Client: The target is an ASCH domain-containing protein from Bdellovibrionales, possibly just one domain of it: MKIGLYLDQVAMHILNRGIFVSCEPVDRIESAQPGLVDERLSEVGMVYLVCDTEKEIQGKAKLTDAFITTYGDPDPIMLEHMGFKDKPERFKTEYAGLFKHQFPEDPLMDETELFVCIYEPVKDS

The starting binder is this nanobody: QVQLVESGGGLVQAGGSLRLSCAASERPDDGSRMGWFRQAPGKEREFVAAISWFSDDTDYADSVKGRFTISRDNNKNTISLQMNSLKPEDTAVYYCAAAFGFTFGPSEEDFDHWGQGTQVTVSS

Structure prediction before any mutation:
């Protein structure tokens, strides 16, 4: 079991009701914590302690999949879990809106790499 | 915790129109979308329409496409549902719902917060 998957309130709400999918530009992850993408890719199957931003433990989650995709050709597995099954253009429209909100000065291009992690909640017994 | 309050329900003759509103108690800055579900007596609650916070994209159930229009007012933290060409089968309690995060499925499980509902009755 690995210590610390730090989630904000929105991500925790999603995980509490089911599968949580993170989808972030590779360059932003690597700028904040170099090597994290490779580390997470090697940790598929691991269980994490889930913590809020005040570092209080909220539960456990299993990393069930991790991969790199692109904005211009998004992975069908990611699309399905996010509610965009067979709708890649719909994903691109919504993600562009989110990206513009979060990073208003940065370009979003078809070749922009996105790091995808899929987590399932683990019930304590 | 966000609270959702519906208004605008009532009794209307078939072919008529109603406009529902839903006010959210907090700004949905981290919300992916808001929408409407409805539940007729003896039936399961079903998706009606939703509008994205991140874009202007909308989703509609097939049964209401072309008759219902969802819209939002960012300044008032509200969404509205314009219901035209109403039919008796549109009779239901209509619930406002909000989803947070980047999740866009049409199921009840994809929405986090719910209003108390407003009754819409369409007479023949």
């Amino acid at each position: 079991m690995k210590i610390g998957l730090y989630l904000d309130q929105v991500a925790m709400h999603i995980l509490n009701r089911g599968i949580f999918v993170s989808c972030e530009p590779v360059d932003r992850i690597e700028s904040a914590q170099p090597g994290l993408v490779d580390e997470r890719l090697s940790e598929v199957g691991m269980v994490y302690l889930v913590c809020d931003t005040e570092k209080e433990i909220q539960g456990k989650a299993k990393l069930t999949d991790a991969f790199i995709t692109t904005y211009g050709d998004p992975d069908p597995i990611m699309l399905e879990h996010m509610g965009f099954k067979d709708k890649p253009e719909r994903f691109k429209t919504e993600y562009a809106g989110l990206f513009k909100h979060q990073f208003p000065e940065d370009p979003l291009m078809d070749e922009t790499e996105l790091f995808v992690c899929i987590y399932e909640p683990v019930k304590d017994s | 915790q966000v609270q959702l309050v519906e208004s605008g329900g009532g009794l209307v003759q078939a072919g008529g129109s109603l406009r529902l509103s839903c006010a959210a108690s907090e700004r949905p800055d981290d919300g992916s979308r808001m929408g409407w579900f409805r539940q007729a007596p003896g039936k399961e609650r079903e998706f009606v329409a939703a509008i994205s916070w991140f874009s202007d994209d909308t989703d509609y159930a097939d049964s209401v496409k072309g008759r219902f229009t969802i819209s939002r007012d960012n300044n008032k933290n509200t969404i509205s549902l314009q219901m035209n060409s109403l039919k008796p089968e549109d009779t239901a309690v209509y619930y406002c719902a909000a989803a947070f995060g980047f999740t866009f499925g049409p199921s009840e499980e994809d929405f986090d917060h719910w209003g108390q509902g407003t009754q819409v009755t369409v007479s023949s």

How does it sit?

Consultant: The structures and shifts in binding are all computed, not measured. Numbering runs sequentially along each chain, without an antibody scheme.

The binder's CDR3 loop places Phe102 among the target's Met82, Phe84, Phe91, Glu94, Tyr95 and Leu98, a largely hydrophobic pocket, while an acidic stretch further along meets target Arg17. In CDR2, Ser52 and Ser55 hydrogen-bond to target Glu94, and Asp57 and Asp59 form salt bridges with target Arg90. In CDR1, Asp30 rests against target Val10.

Client: Does the first round, Asp29→Ser + Asp110→Ala + Asp112→Asn, strengthen the binder's hold?

Consultant: No, predicted binding gets weaker. Binder Asp112 forms a salt bridge with target Arg17, Asp110 makes a backbone hydrogen bond to that arginine, and Asp29 grazes target His101. The variant has no reliable placement. Removing negative charge near Arg17 may hurt, but the three changes cannot be separated.

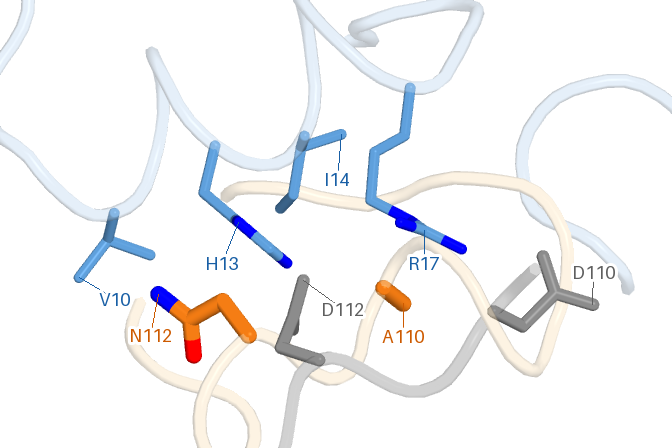
Asp112→Asn and Asp110→Ala near target Val10, His13, Ile14 and Arg17, with old side chains gray, new ones orange and target residues blue. Throughout, dashed lines are the polar contacts of just the one model drawn; a bond that most other predictions lack is treated as absent in the text.

Client: Is Ser52→Thr + Phe54→Leu + Glu109→Tyr a poorer binder than the starting design?

Consultant: Yes, it is predicted to be poorer. Originally, binder Ser52 bonds to target Glu94, Phe54 lies on target Gly97 and Leu98, and Glu109 makes a backbone hydrogen bond to target Arg17. A flat ring may cover the helix at a glycine better than leucine does, but the variant's pose is too uncertain to tell.

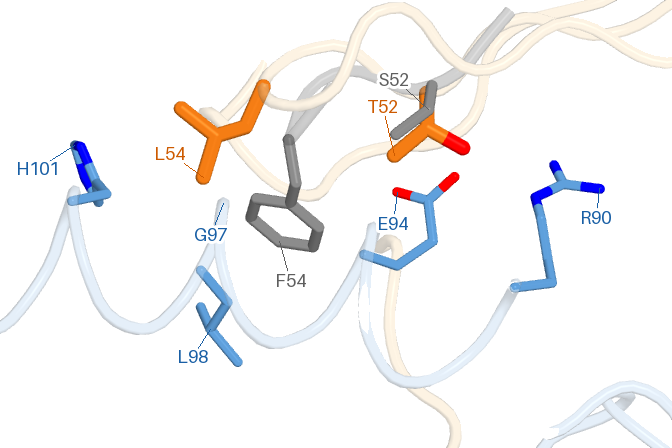
Phe54→Leu and Ser52→Thr laid onto the earlier pose, beside target Glu94, Gly97 and Leu98.

Client: How does Gly105→Trp alter the interaction?

Consultant: The modelled interaction is diminished. Binder Gly105 only brushes target Met82 and Gly83, and no dependable pose emerges with tryptophan. The loop may lack room for the large ring, or need glycine's backbone freedom.

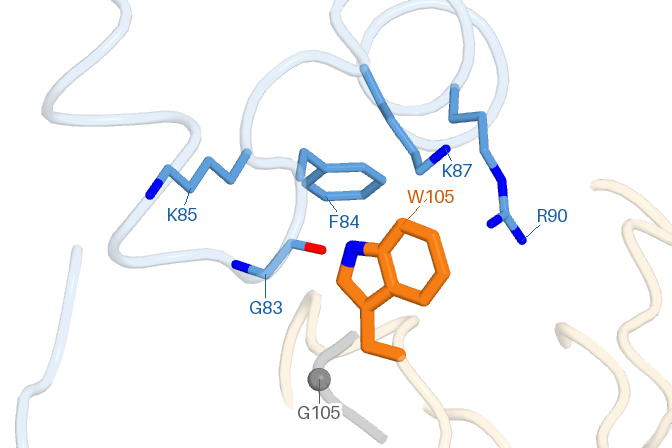
Gly105→Trp near target Gly83, Phe84 and Arg90.

Client: Compared with the starting design, has Phe100→Tyr + Asp110→Gln + Phe111→Trp improved binding?

Consultant: No, predicted binding declines, so the starting design stays. There, binder Phe100 leans on target Val10, while Asp110 has its backbone bond to target Arg17 and Phe111 skims the same residue. The changes enlarge two rings and remove a charge, but without a trustworthy pose the cause stays open.

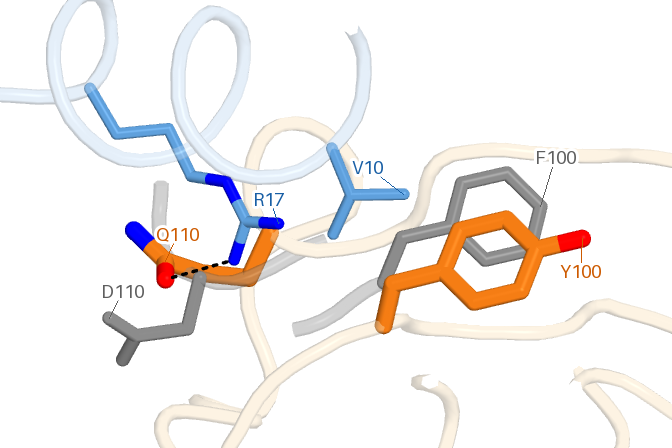
Phe100→Tyr and Asp110→Gln with target Val10 and Arg17.

Client: If Phe104→Gly were built, would it beat the starting design?

Consultant: Most likely yes, by the predictions, and it becomes the best design so far. Binder position 104 gives up packing against target Phe84 and Glu94, keeps its backbone-to-backbone hydrogen bond with target Met82, and adds a backbone bond to target Arg90. Elsewhere, binder Pro28 reaches target Val10 and Phe54 reaches target His101, though binder Arg33 nears the like-charged Arg90. Shedding the ring may let the loops settle more comfortably.

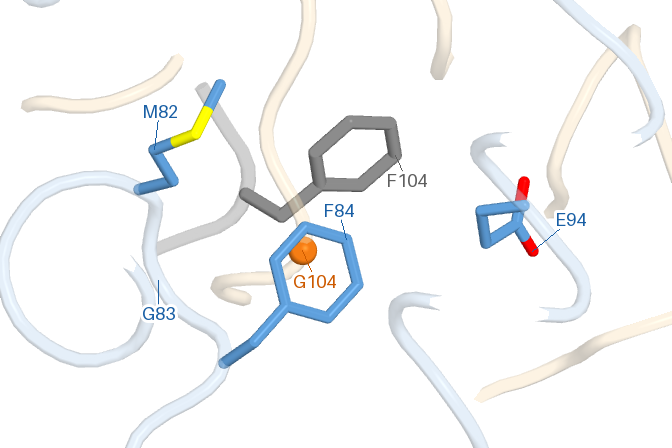
Phe104→Gly beside target Met82, Phe84 and Glu94.

Client: Estimate whether Phe100→Ile + Gly101→Phe + Phe102→Leu improves, impairs or maintains binding.

Consultant: It likely improves predicted binding, and all three carry forward. Binder Gly101 hardly meets the target, whereas Phe101 lies against its Gln9, Val10, His13 and Phe20. Binder position 100 shifts from target Val10 and His13 to Gln9, and Leu102 keeps the pocket contacts except Leu98. Binder Asp30 gains a hydrogen bond to target Gln102, while Pro28 leaves target Val10. Burying more surface under the new ring plausibly helps, though no change is isolated.

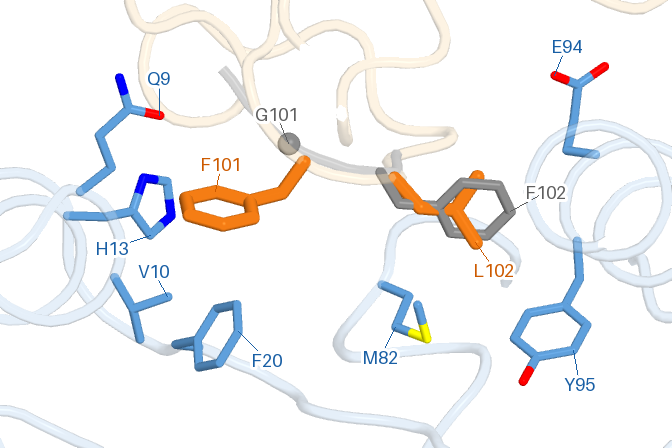
Phe102→Leu and Gly101→Phe among target Val10, His13, Phe20, Met82 and Tyr95.

Client: Does Asp57→Ile strengthen the hold?

Consultant: No, predicted binding stays roughly where it was, and the change is set aside. Binder Asp57 pairs with target Arg90 but sits near the negative Glu94. Isoleucine instead packs against both and target Thr93, while the hydrogen bonds from binder Ser55 to Glu94 and binder Gly104 to Arg90 disappear. Added packing and reduced repulsion may offset the polar losses.

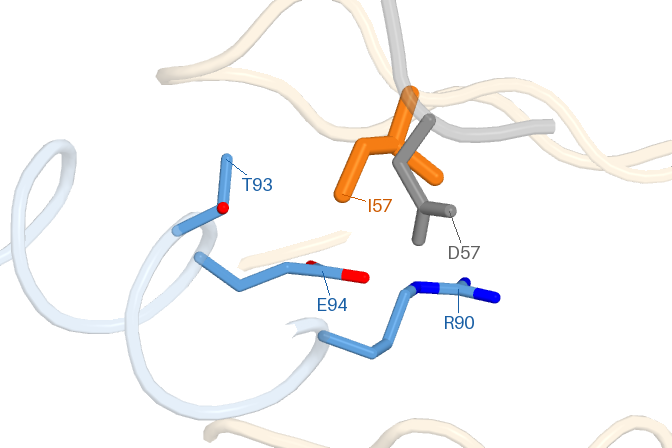
Asp57→Ile against target Arg90, Thr93 and Glu94.

Client: Is Pro28→Thr a poorer binder than the best design so far?

Consultant: No, it is modelled as equivalent, and is not kept. Binder Pro28 has no lasting contact, and threonine only grazes target Gln9, which suggests a tolerant edge position. Binder Leu102 also picks up target Leu98, without evident benefit.

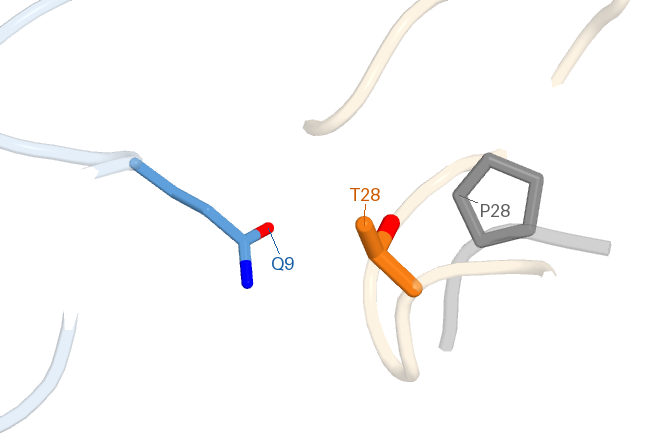
Pro28→Thr near target Gln9.

Client: What does Ser52→Thr + Phe101→Ser + Thr103→Ala do to the interaction?

Consultant: The predicted interaction is greatly diminished, with no credible pose. Serine removes the binder ring covering target Gln9, Val10, His13 and Phe20, which could be costly. But threonine might also disturb binder Ser52's bond to target Glu94, and alanine trims Thr103, which brushes target Met82 and Phe84, so the blame cannot be assigned.

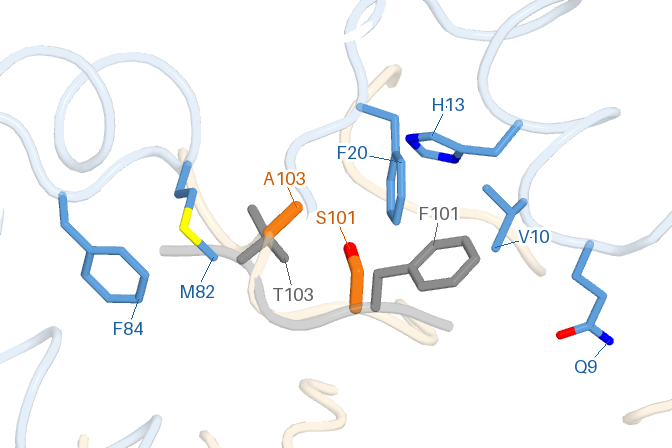
Phe101→Ser and Thr103→Ala laid onto the earlier pose, near target Val10, His13, Phe20 and Met82.

Client: Against the best design so far, has Ser52→Gly + Phe54→Tyr + Asp57→Glu improved binding?

Consultant: No, computed binding is on a par, so nothing carries forward. Binder Gly52 lacks serine's bond to target Glu94, and Glu57 trades the salt bridge for packing on target Arg90, Thr93 and Glu94. Tyr54 keeps the ring's contacts and hydrogen-bonds to target His101, as binder Asp29 now does. Binder Ser55 gains packing, while Gly104 loses its bond to Arg90. Gains and losses appear to cancel.

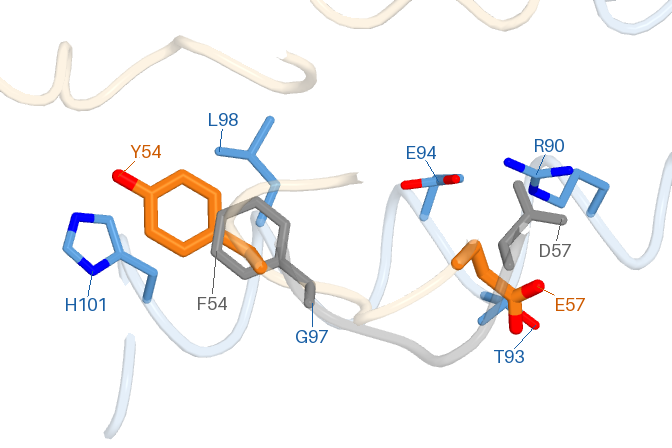
Phe54→Tyr and Asp57→Glu along target Arg90, Glu94, Leu98 and His101.

Client: Would Gly104→Leu, if built, beat the best design so far?

Consultant: Probably not; it is expected to fall short. Leucine rests on target Phe84 and Arg90 but loses glycine's backbone bonds to target Met82 and Arg90. Binder Arg33 moving away from Arg90 does not rescue it. As with phenylalanine here, bulk seems to hinder the loop's fit.

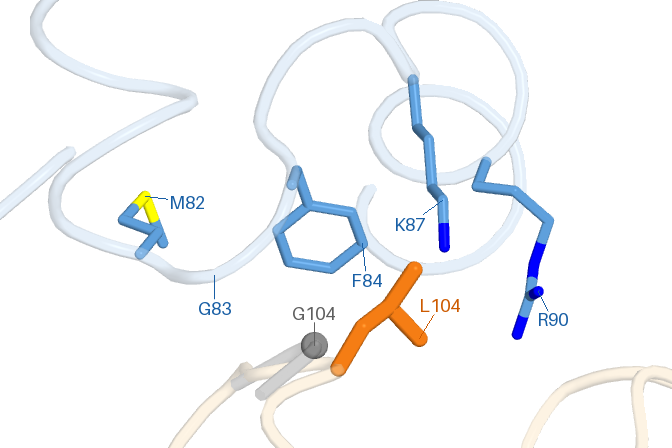
Gly104→Leu beside target Met82, Phe84 and Arg90.

Client: Is Asp57→Glu alone likely to improve, impair or maintain binding?

Consultant: It likely maintains predicted binding, and is not adopted. The longer side chain retains the salt bridge to target Arg90 and packs against it and Glu94. Meanwhile, binder Phe101 loses target Gln9, and Gly104 its bond to Arg90. Position 57 appears to accept quite different chemistries.

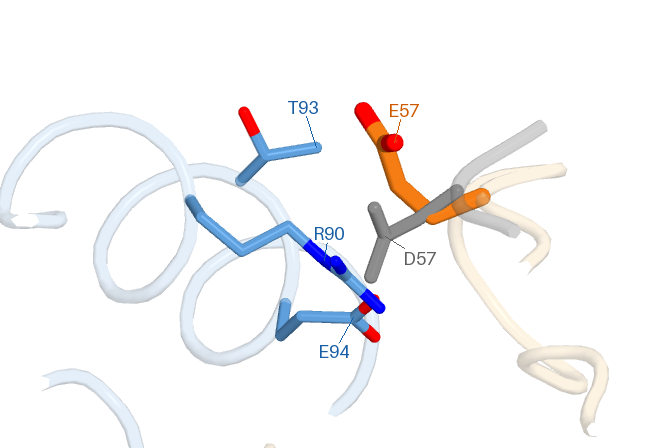
Asp57→Glu with target Arg90, Thr93 and Glu94.

Client: Does Asp57→Asn + Asp59→Gln + Gly104→Ala tighten the hold?

Consultant: No, predicted binding gets much weaker. Both salt bridges to target Arg90 vanish: binder Asn57 hydrogen-bonds to target Glu94 instead, and Gln59 scarcely reaches the arginine. Ala104 keeps the bond to target Met82 and touches Phe84 but loses the Arg90 bond, while binder Ile100 and Phe101 slip off target Gln9. Since position 57 can lose its charge harmlessly, suspicion falls on losing Asp59 as well, on the added methyl at 104, or both.

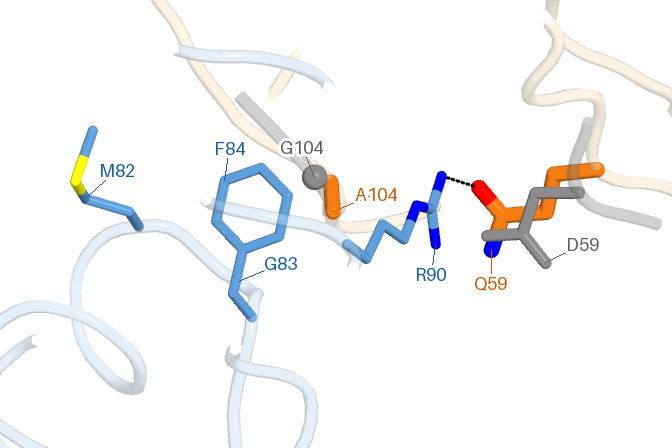
Gly104→Ala and Asp59→Gln near target Met82, Phe84 and Arg90.

Client: Is Asp30→Asn + Asp57→Ser + Phe101→Tyr poorer than the best design so far?

Consultant: No, it is predicted to be equivalent, and is left behind. Binder Asn30 preserves the bond to target Gln102. Ser57 swaps the salt bridge for a hydrogen bond to target Glu94, and Gly104 loses its bond to target Arg90. Tyr101 holds none of phenylalanine's contacts steadily, so either the other changes compensate or that packing matters less than it appears.

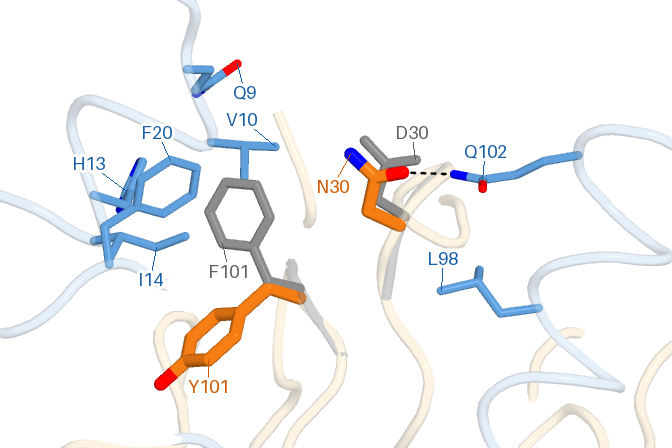
Phe101→Tyr and Asp30→Asn with target Val10, His13, Phe20 and Gln102.

Client: How does Asp30→Asn + Pro106→Asp affect the interaction?

Consultant: The computed interaction is enhanced, and both changes are kept. Binder position 30 bonds to target Gln102 either way, and neither residue at 106 makes a persistent contact. Binder Ser32 gains a hydrogen bond to target Glu94 as Gly104 loses its own to target Arg90. These contacts do not clearly explain the gain.

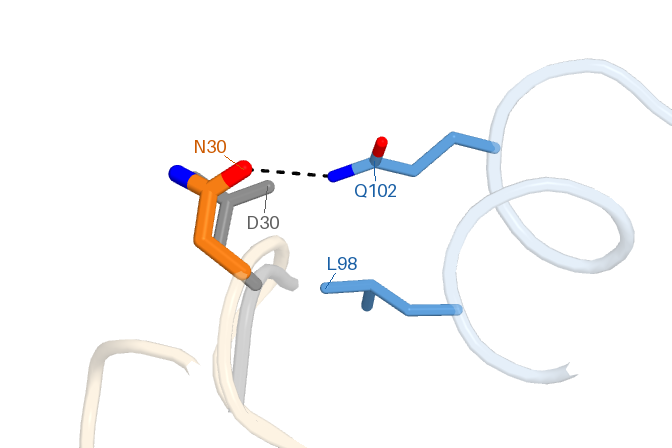
Asp30→Asn beside target Leu98 and Gln102.

Client: Relative to that design, has Thr103→Phe improved binding?

Consultant: No, modelled binding declines. Binder Thr103 lightly touches target Arg17, Met82 and Phe84, whereas phenylalanine presses on target His13, Arg17 and Met82. More contact is not automatically favorable: the ring might crowd the arginine or strain the loop.

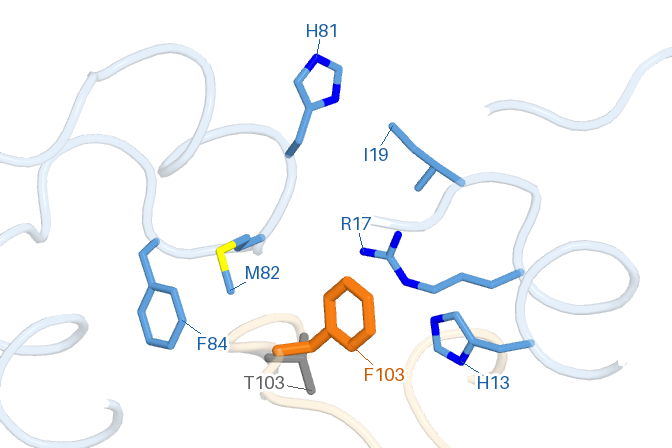
Thr103→Phe among target His13, Arg17, Met82 and Phe84.

Client: Assuming Leu102→Gly were built, would it beat the best design so far?

Consultant: Probably not; it is predicted to fall far short. Binder Leu102 fills the pocket of target Met82, Phe84, Phe91, Glu94 and Tyr95, and with glycine no convincing pose remains. This single change suggests a hydrophobic anchor, whose removal would leave a cavity and loosen the loop.

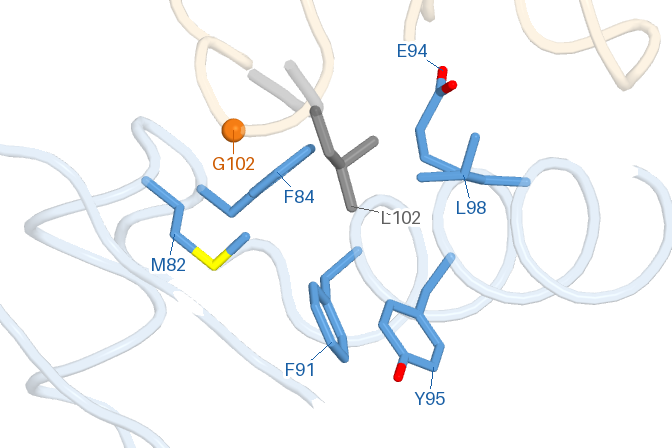
Leu102→Gly amid target Met82, Phe84, Phe91 and Tyr95.

Client: What is your estimate for Pro28→Thr + Asp57→Ile + Ala99→Lys?

Consultant: It likely improves predicted binding, and all three are kept. Binder Thr28 packs against target Gln9, which proline does not, and Ile57 again exchanges the salt bridge for packing on target Arg90, Thr93 and Glu94. Neither residue at 99 makes steady contact. Binder Glu109 and Phe111 gain backbone bonds to target Asn16, and Thr103 settles on target Arg17, though Ser32 loses its bond to Glu94. The first two changes are each neutral on an earlier design, so Lys99 may reshape CDR3, or the combination may matter.

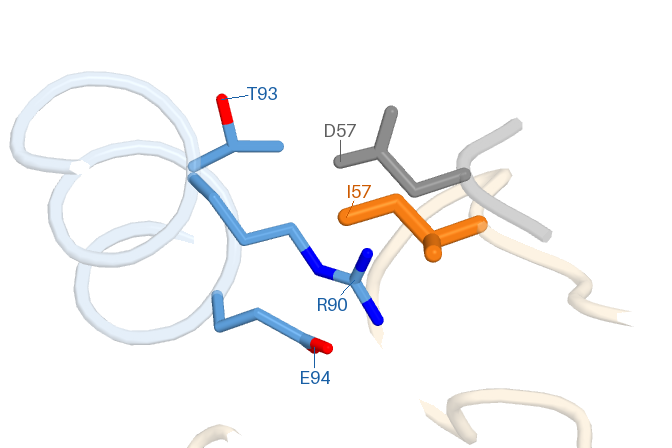
Asp57→Ile alongside target Arg90, Thr93 and Glu94.

Client: Which design is best overall?

Consultant: That one, with a confidently modelled interface and far better predicted binding than the start. It carries Pro28→Thr + Asp30→Asn + Asp57→Ile + Ala99→Lys + Phe100→Ile + Gly101→Phe + Phe102→Leu + Phe104→Gly + Pro106→Asp.

Its sequence is: QVQLVESGGGLVQAGGSLRLSCAASERTDNGSRMGWFRQAPGKEREFVAAISWFSDITDYADSVKGRFTISRDNNKNTISLQMNSLKPEDTAVYYCAAKIFLTGGDSEEDFDHWGQGTQVTVSS

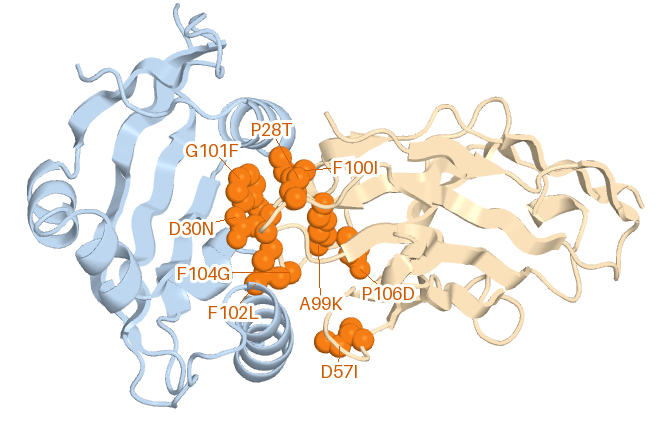
The final complex, with the target pale blue, the binder pale orange and side chains that differ from the start as orange spheres.

Client: What does this target want from a binder?

Consultant: The predictions favor a hydrophobic side chain such as leucine at binder position 102, filling the pocket around target Phe91, and glycine at 104, with its backbone bonded to target Met82. They also favor Ile100 and Phe101 against the target helix bearing Gln9, although those arrive together with Leu102.

Around that core, they favor an aromatic ring at binder 54 over target Gly97 and Leu98, small hydrogen-bonding residues at 52 and 55 for target Glu94, and an acid at 59 for target Arg90. Acids at binder 110 and 112 suit the target's His13, Asn16 and Arg17, and aspartate or asparagine at 30 suits its Gln102. These preferences rest on contacts and combined changes, so they are less certain. Binder position 57 accepts either an acid or isoleucine.

The predictions argue against emptying the pocket at binder 102, placing bulky side chains at 103, 104 or 105, and stripping the negative charge that faces either of those target arginines.